Shaping a nanobody against a DUF503 protein

The target is a DUF503 domain-containing protein from an Eisenbacteria bacterium, and the sequence used here may be a single domain of it.

Target sequence: MFVGIVRIELHVPGASSLKDKRSVVRSLKDRIRERCSAAVAEVDHQDLWQRCALGVVVVSGTSHHIDELLQSVRQQVYSTPGAELLDWQEQRA

Starting nanobody (VHH), 126 residues: QVQLVESGGGLVQAGDSLRLSCAASGRTLSLVAMAWFRQAPGKEREFVAAILTGGDRTYYADSVRGRFTISKDNAKNTVNLRMNSLKSEDTAIYYCAAVTSLRIELLGRPSLYDYWGQGTQVTVSS

Predicted complex (target, then binder):
């Protein structure tokens, strides 16, 4: 059993309210969960308009499939208008 | 588990252009950023440029901004550095580097990077 864990720090430069941020973040979280077969939660910066930290966990029977799942998560981040990647802190368990 | 091999170095004259390539092999899907560093004789290794493997965010040292362009080809797992308007102070060994965990504020630090190539020499004569 292989487990991939990533902490993702995001900048949301166009947000002028918590509502603006939540719209971007919720859409991204939904796509990560649905398209990447991942567990995802917001883990920090809930009170900041332009910052978000996501925790993501994926599980697989092979290390290569973990690589593919995490690349898919990165692709969802890269393709999200209004969100910019600041940090990607990856661990394996 | 990632190997990096640089190519394209050589001897050129000031004002010329040169293109470096870095080929990555192995577990390349795990890479989140790639970068170029350089080291002149008697100096510490210096950041040149970095690119996120998503392909649309690039970072440059002030000394090369506007003259150098980093790009990547995901299909070939290569990162290129196009160097225009070369100067004698650009003379150095150029190293390719790659990493699996990223902190944007640390892109310029050699200690961020897990994988390194052997380097390729660039010499700019006046």
């Amino acid at each position: 059993m292989f487990v991939g864990i990533v902490r993702i720090e995001l900048h949301v430069p166009g947000a002028s309210s918590l509502k603006d941020k939540r719209s971007v973040v919720r859409s991204l979280k939904d796509r990560i969960r649905e398209r990447c077969s991942a567990a995802v939660a917001e883990v920090d910066h809930q009170d900041l308009w332009q910052r978000c930290a996501l925790g993501v966990v994926v599980v697989s029977g092979t290390s290569h499939h973990i690589d593919e799942l995490l690349q898919s998560v990165r692709q969802q981040v890269y393709s999200t208008p209004g969100a910019e990647l600041l940090d990607w802190q990856e661990q394996r368990a | 588990q990632v190997q990096l091999v640089e190519s394209g170095g050589g001897l050129v004259q000031a004002g010329d252009s040169l293109r470096l390539s870095c080929a990555a092999s192995g577990r390349t899907l795990s890479l989140v950023a790639m970068a170029w560093f350089r080291q002149a004789p008697g100096k510490e290794r210096e950041f040149v440029a970095a690119i996120l493997t998503g392909g649309d965010r690039t970072y440059y040292a002030d000394s090369v901004r506007g003259r150098f362009t980093i790009s990547k080809d995901n299909a070939k797992n290569t990162v290129n550095l196009r160097m225009n308007s070369l100067k004698s102070e650009d003379t150095a060994i150029y190293y390719c580097a790659a990493v699996t965990s990223l902190r944007i504020e640390l892109l310029g630090r050699p200690s961020l990077y897990d994988y390194w190539g052997q380097g390729t020499q660039v010499t700019v004569s006046s």

The site has a helical part, made of target residues S63, H64, D67, E68, Q71, R74, Q75 and Y78, and a strand part, made of L85 through E90 and R92. The nanobody meets it with its loops CDR1, CDR2 and CDR3. Numbering runs sequentially along each chain and follows no antibody scheme.

All structures and binding effects here are computed predictions, not experimental measurements. Each round mutates the binder and is compared with the template, the best design up to that point.

Round 1. Binder G54, in CDR2, only grazes target Y78. What does G54->I do?

Result: Predicted affinity increases, and I54 enters the template. The isoleucine lies against target Q71, R74, Q75 and Y78. Although these residues have polar tips, their carbon stems and the tyrosine ring offer nonpolar surface, which a branched hydrocarbon can probably cover where glycine leaves it bare.

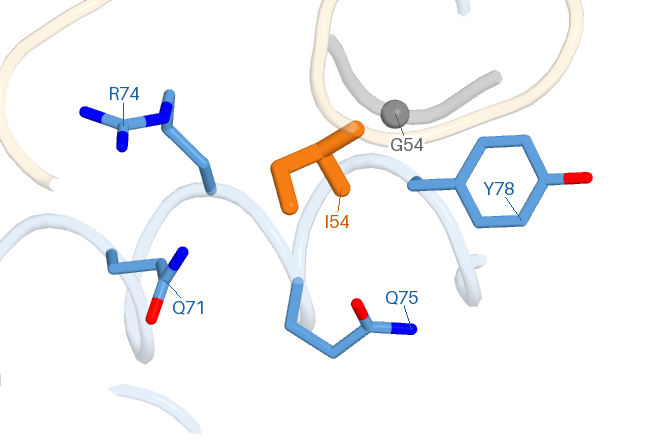
G54->I beside target Q71, R74, Q75 and Y78, with the old side chain gray, the new one orange and target residues blue, as in every close-up. Here and below, any dashes link polar atoms that lie close in one sampled model; the text goes by what most predictions agree on, which may be fewer bonds.

Round 2. In CDR1, binder R27 rests against target D67 and forms a salt bridge with it, while also lying near the like charge of target R92. How does R27->L fare?

Result: There is a large decrease in predicted affinity, and R27 stays. The variant has no reliable docked position. Leucine removes any repulsion from R92 but cannot pair with D67, and the salt bridge seems to be worth much more than that relief.

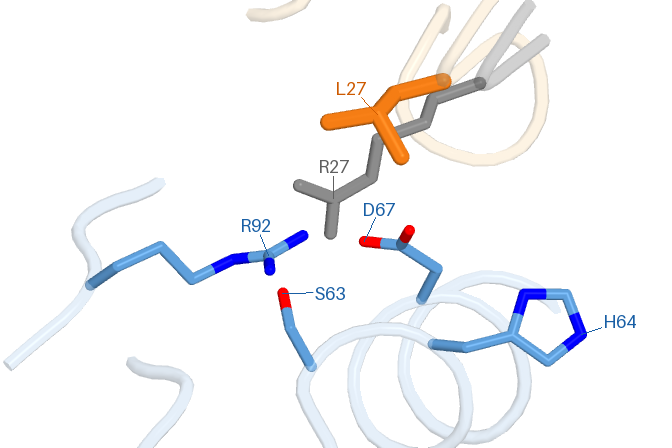
R27->L with target S63, H64, D67 and R92.

Round 3. Binder R103, in CDR3, leans on target D87 and makes a salt bridge to it. What follows from R103->Y?

Result: Predicted affinity is essentially unchanged, so the template keeps R103. The tyrosine sits against target D87 and Q89. Its broad ring may make up for the lost charge pair, which suggests that this salt bridge is replaceable.

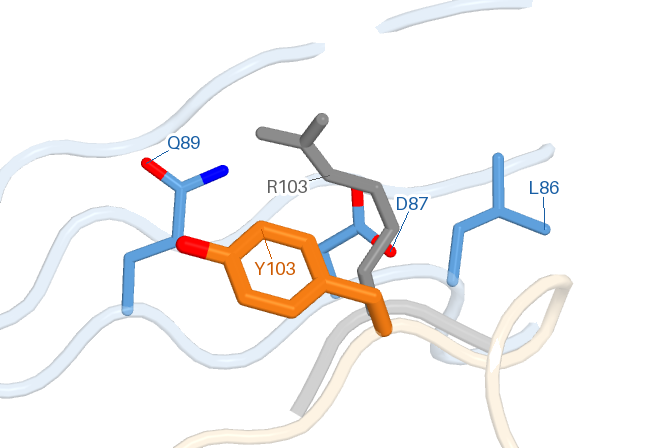
R103->Y with target L86, D87 and Q89.

Round 4. The backbone of binder L29, in CDR1, hydrogen bonds to target R74. What is the effect of L29->F?

Result: Predicted affinity decreases sharply, and the mutation is dropped. No trustworthy complex emerges. Phenylalanine has the same backbone groups as leucine, so the known contact does not explain the loss. The rigid ring may fit poorly by the helix or disturb the loop.

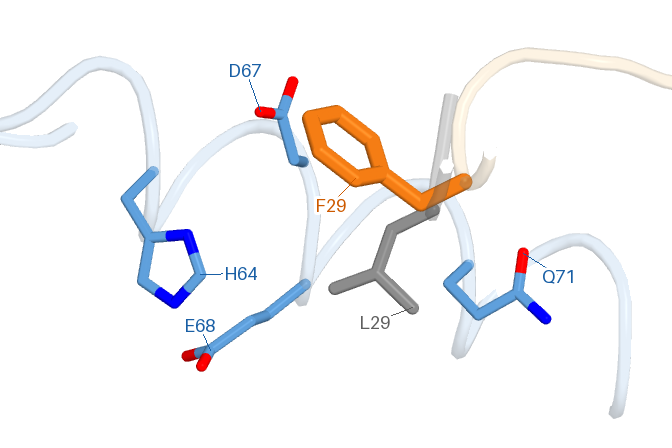
L29->F with target H64, D67, E68 and Q71.

Round 5. Back at binder R27, with its salt bridge to target D67 and its positive neighbor R92, what happens when R27->D reverses the charge?

Result: The template is retained, because predicted affinity decreases greatly. The binder's placement becomes uncertain. Aspartate might in principle suit R92, but it is short and would repel D67. Together with the leucine variant, this points to a need for a long, positive side chain that reaches D67.

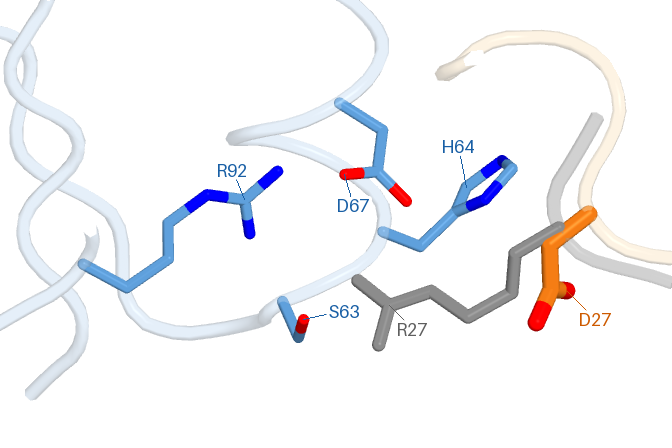
R27->D with target S63, H64, D67 and R92.

Round 6. Binder I104, in CDR3, shares a backbone-to-backbone hydrogen bond with target L86 and presses against that residue. How does the design respond to I104->K?

Result: A steep decrease in predicted affinity leaves I104 in place. The lysine preserves both interactions with L86, and its backbone also bonds to target D87, but binder R103 loses its salt bridge to D87. Since round 3 tolerates losing that bridge, it is unlikely to be the whole cause. A charged group beside the nonpolar L86 may be costly in itself.

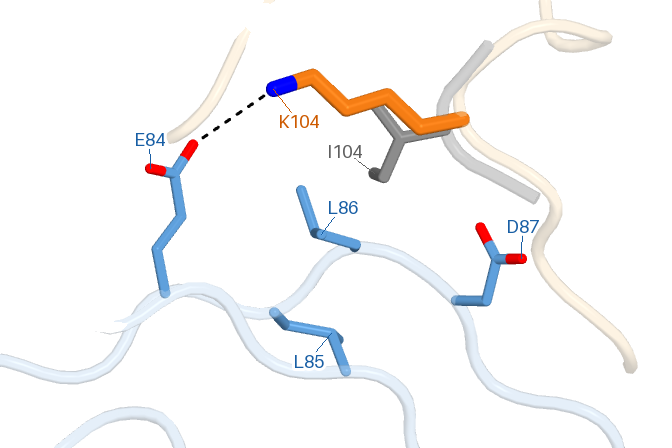
I104->K with target E84, L85, L86 and D87.

Round 7. Binder L102, in CDR3, is joined to target W88 by a hydrogen bond between their backbones. What comes of L102->S?

Result: Predicted affinity decreases by a wide margin, and L102 is kept. The variant cannot be placed on the target with confidence. Serine could make the same backbone bond, so the side chain is the likely issue: leucine's nonpolar bulk may help seat the loop along the strand.

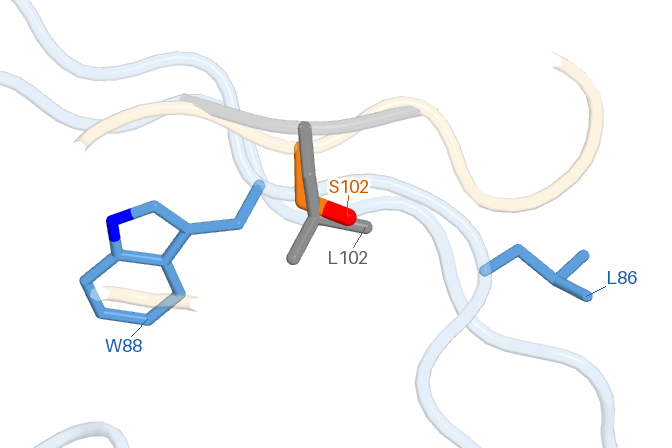
L102->S, laid onto the template's pose, with target L86 and W88.

Round 8. Binder S30, in CDR1, has only faint contact with target D67, R74 and E90. What does S30->Q bring?

Result: Predicted affinity stays about level, and the template keeps serine. Glutamine merely brushes target D67 and R92. Neither neutral, polar side chain engages firmly, which probably explains why they are interchangeable.

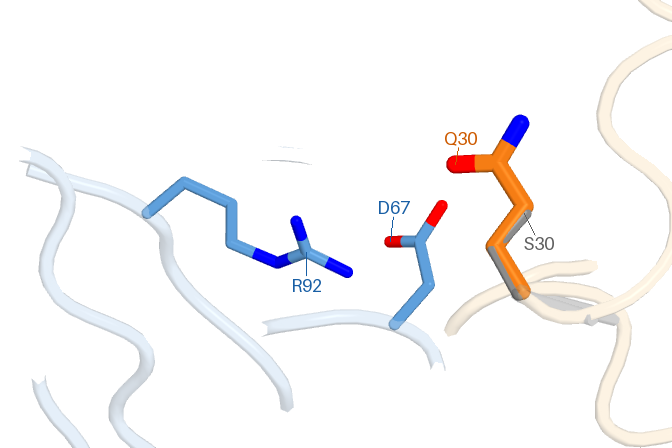
S30->Q with target D67 and R92.

Round 9. Binder T100, in CDR3, makes glancing contact with target W88 and E90. How does T100->R turn out?

Result: An increase in predicted affinity brings R100 into the template. The arginine also just skims W88 and E90, so direct contacts do not account for the gain. Longer-range attraction to the negative E90 is one possibility.

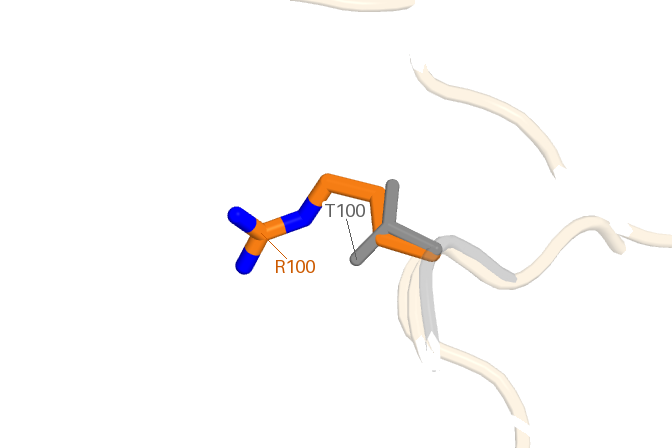
T100->R, with no target residue close enough to be drawn.

Round 10. In the current template, binder R27 hydrogen bonds to target S63 and pairs with D67, the backbone of binder L29 bonds to target R74, and binder I54 covers target Q71, R74, Q75 and Y78. What do R27->Q, L29->N and I54->W do together?

Result: Predicted affinity decreases heavily, and none of them is adopted. The complex is too uncertain for its contacts to be read, and no single mutation can be blamed. Losing the positive charge at 27 fits the earlier losses there, but a polar residue at 29 or a much larger one at 54 could also contribute.

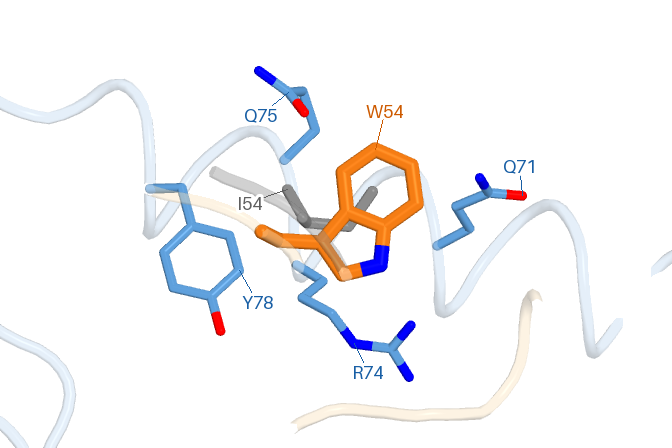
I54->W with target Q71, R74, Q75 and Y78.

Round 11. Binder G55, in CDR2, scarcely reaches target Y78. In CDR3, binder I104 holds target L86 through packing and a backbone bond, while binder D114 has no lasting contact with the target. What is the combined effect of G55->Y, I104->M and D114->S?

Result: Predicted affinity increases, and all three mutations pass into the template. Y55 settles against Y78, M104 maintains the interactions with L86, and S114 remains out of steady contact. Elsewhere, binder R100 gains a salt bridge to target E90, though it also nears the positive R92. The backbone of binder T53 now bonds to target R74, while that of L29 no longer does. Aromatic packing on Y78 and the new charge pair are plausible sources of the gain, but the credit belongs to the set.

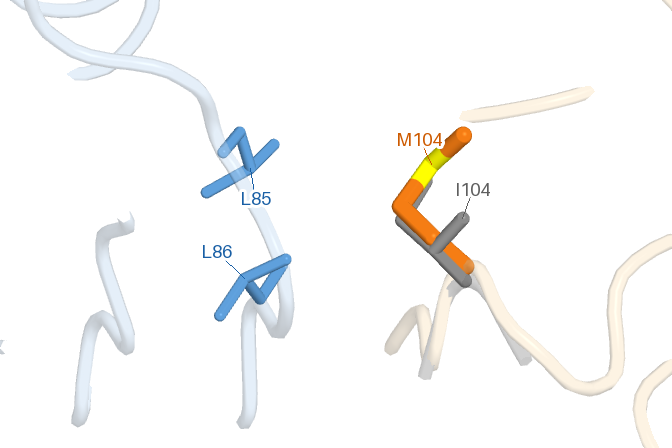
I104->M with target L85 and L86.

Round 12. Binder T53, in CDR2, hydrogen bonds to target R74 through both backbone and side chain. Binder Y55 rests on target Y78, and binder M104 lies along target L86. Where do T53->Q, Y55->M and M104->V lead?

Result: They bring a large decrease in predicted affinity, so the template stands. No dependable binding arrangement is found. Glutamine may be too long to reproduce threonine's bonding, methionine lacks a ring to lay on Y78, and valine has less reach toward L86. This round cannot separate those possibilities.

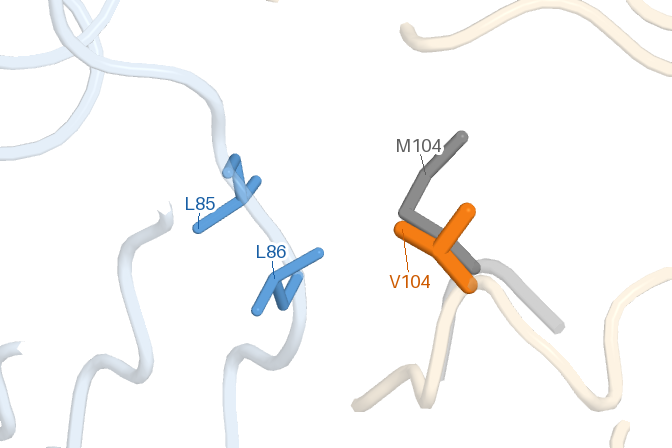
M104->V with target L85 and L86.

Round 13. Binder S101, in CDR3, nestles against target Q89 and hydrogen bonds to the backbone of target E90. What happens with S101->Y?

Result: Serine stays, as predicted affinity decreases strongly. The model finds no convincing position for the variant. Tyrosine also has a hydroxyl, but carries it at the far end of a ring, so it probably misses the E90 backbone and crowds the strand.

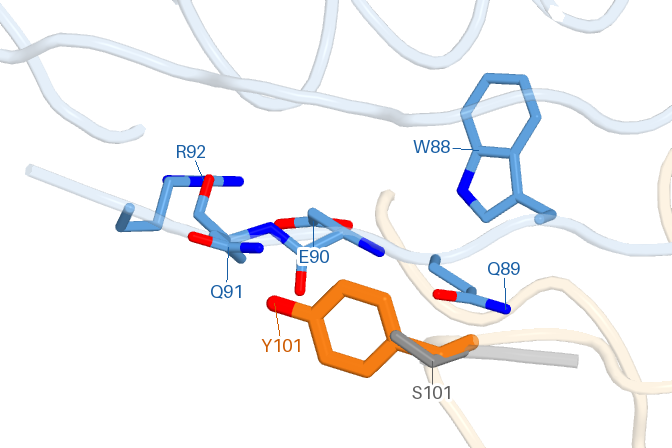
S101->Y, laid onto the template's pose, with target W88, Q89, E90, Q91 and R92.

Round 14. Binder T53 again starts with its backbone and side chain bonded to target R74. What does T53->G do alone?

Result: Predicted affinity decreases substantially, and T53 is retained. The docking is unresolved. Glycine removes the hydroxyl and makes the backbone more flexible, which could weaken the hold on R74 and loosen the loop carrying I54 and Y55.

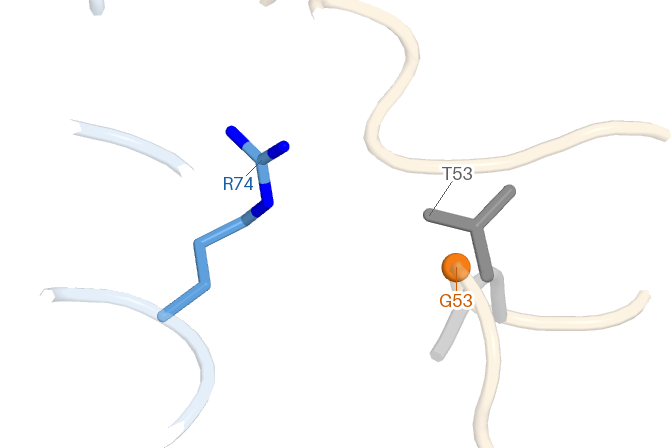
T53->G with target R74.

Round 15. Binder L102 still pairs its backbone with that of target W88. How does L102->Q compare with the template?

Result: The decrease in predicted affinity is large, and leucine remains. Again there is no well-defined complex. Glutamine is much closer to leucine in size than serine is, yet both fare badly, suggesting that this position needs nonpolar character as well as volume.

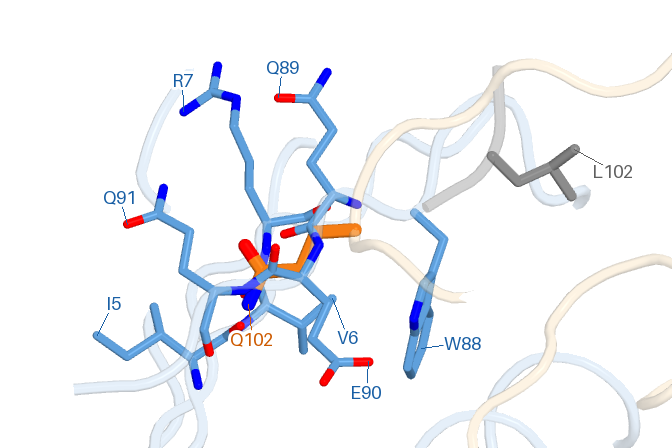
L102->Q, laid onto the template's pose, with target I5, V6, R7, W88, Q89, E90 and Q91.

Round 16. Binder S30 lightly touches target D67, E90 and R92. Binder I54 covers target Q71, R74, Q75 and Y78, and binder R100 pairs with target E90 near R92. What is the outcome of S30->R, I54->Q and R100->L?

Result: Predicted affinity decreases greatly, and the template is unchanged. R30 lies against D67 and R92, close to the latter's like charge, and takes over the salt bridge to E90, while L100 hardly reaches W88 or E90. Q54 contacts Q71 and Y78 and hydrogen bonds to R74, but no longer packs against R74 or Q75. Binder L29 and L52 gain contact with target D67 and Y78, respectively, whereas binder L31 and T53 lose their hydrogen bonds to R74. The new contacts apparently cannot repay the disrupted network around R74, although no mutation is isolated as the cause.

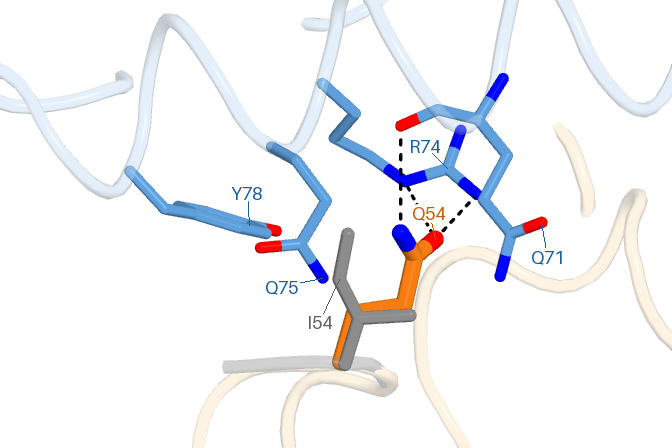
I54->Q with target Q71, R74, Q75 and Y78.

The best design overall comes from round 11 and carries G54->I, G55->Y, T100->R, I104->M and D114->S. Its predicted affinity is far higher than that of the starting nanobody, and its interface is modelled with moderate confidence.

Final sequence: QVQLVESGGGLVQAGDSLRLSCAASGRTLSLVAMAWFRQAPGKEREFVAAILTIYDRTYYADSVRGRFTISKDNAKNTVNLRMNSLKSEDTAIYYCAAVRSLRMELLGRPSLYSYWGQGTQVTVSS

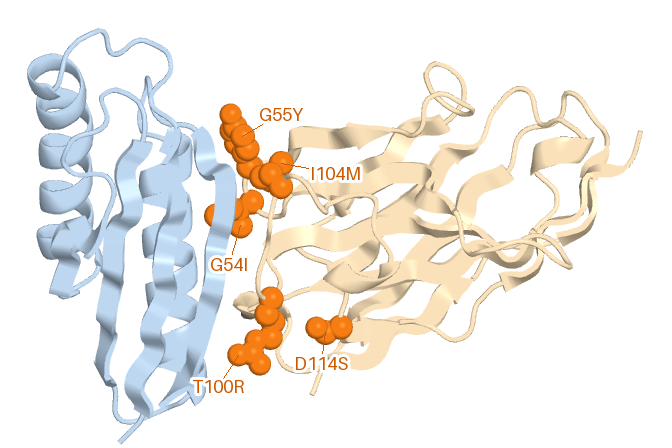
The whole final complex, with the target pale blue, the binder pale orange and side chains that differ from the start shown as orange spheres.

On the helical side of this target, the predictions favor arginine at binder position 27 to pair with target D67, and nonpolar isoleucine at 54 to cover target Q71, R74, Q75 and Y78. Target R74 is a hub, hydrogen bonded by binder T53 and the backbone of L31, while binder V32 lies against both it and target W88. Tyrosine at 55 fits against target Y78, though its benefit is seen only alongside other mutations.

Along the strand, they favor backbone pairing from binder positions 102 and 104 to target W88 and L86, with leucine at 102 and isoleucine or methionine at 104. Position 101 suits a small hydrogen-bonding serine, and position 100 an arginine near target E90. There is some freedom at 103, which accepts arginine or tyrosine, and at 30, which accepts serine or glutamine.

The predictions argue against removing or reversing the charge at binder position 27, placing phenylalanine at 29 or tyrosine at 101, stripping the side chain from 53, making 102 polar, or putting lysine at 104.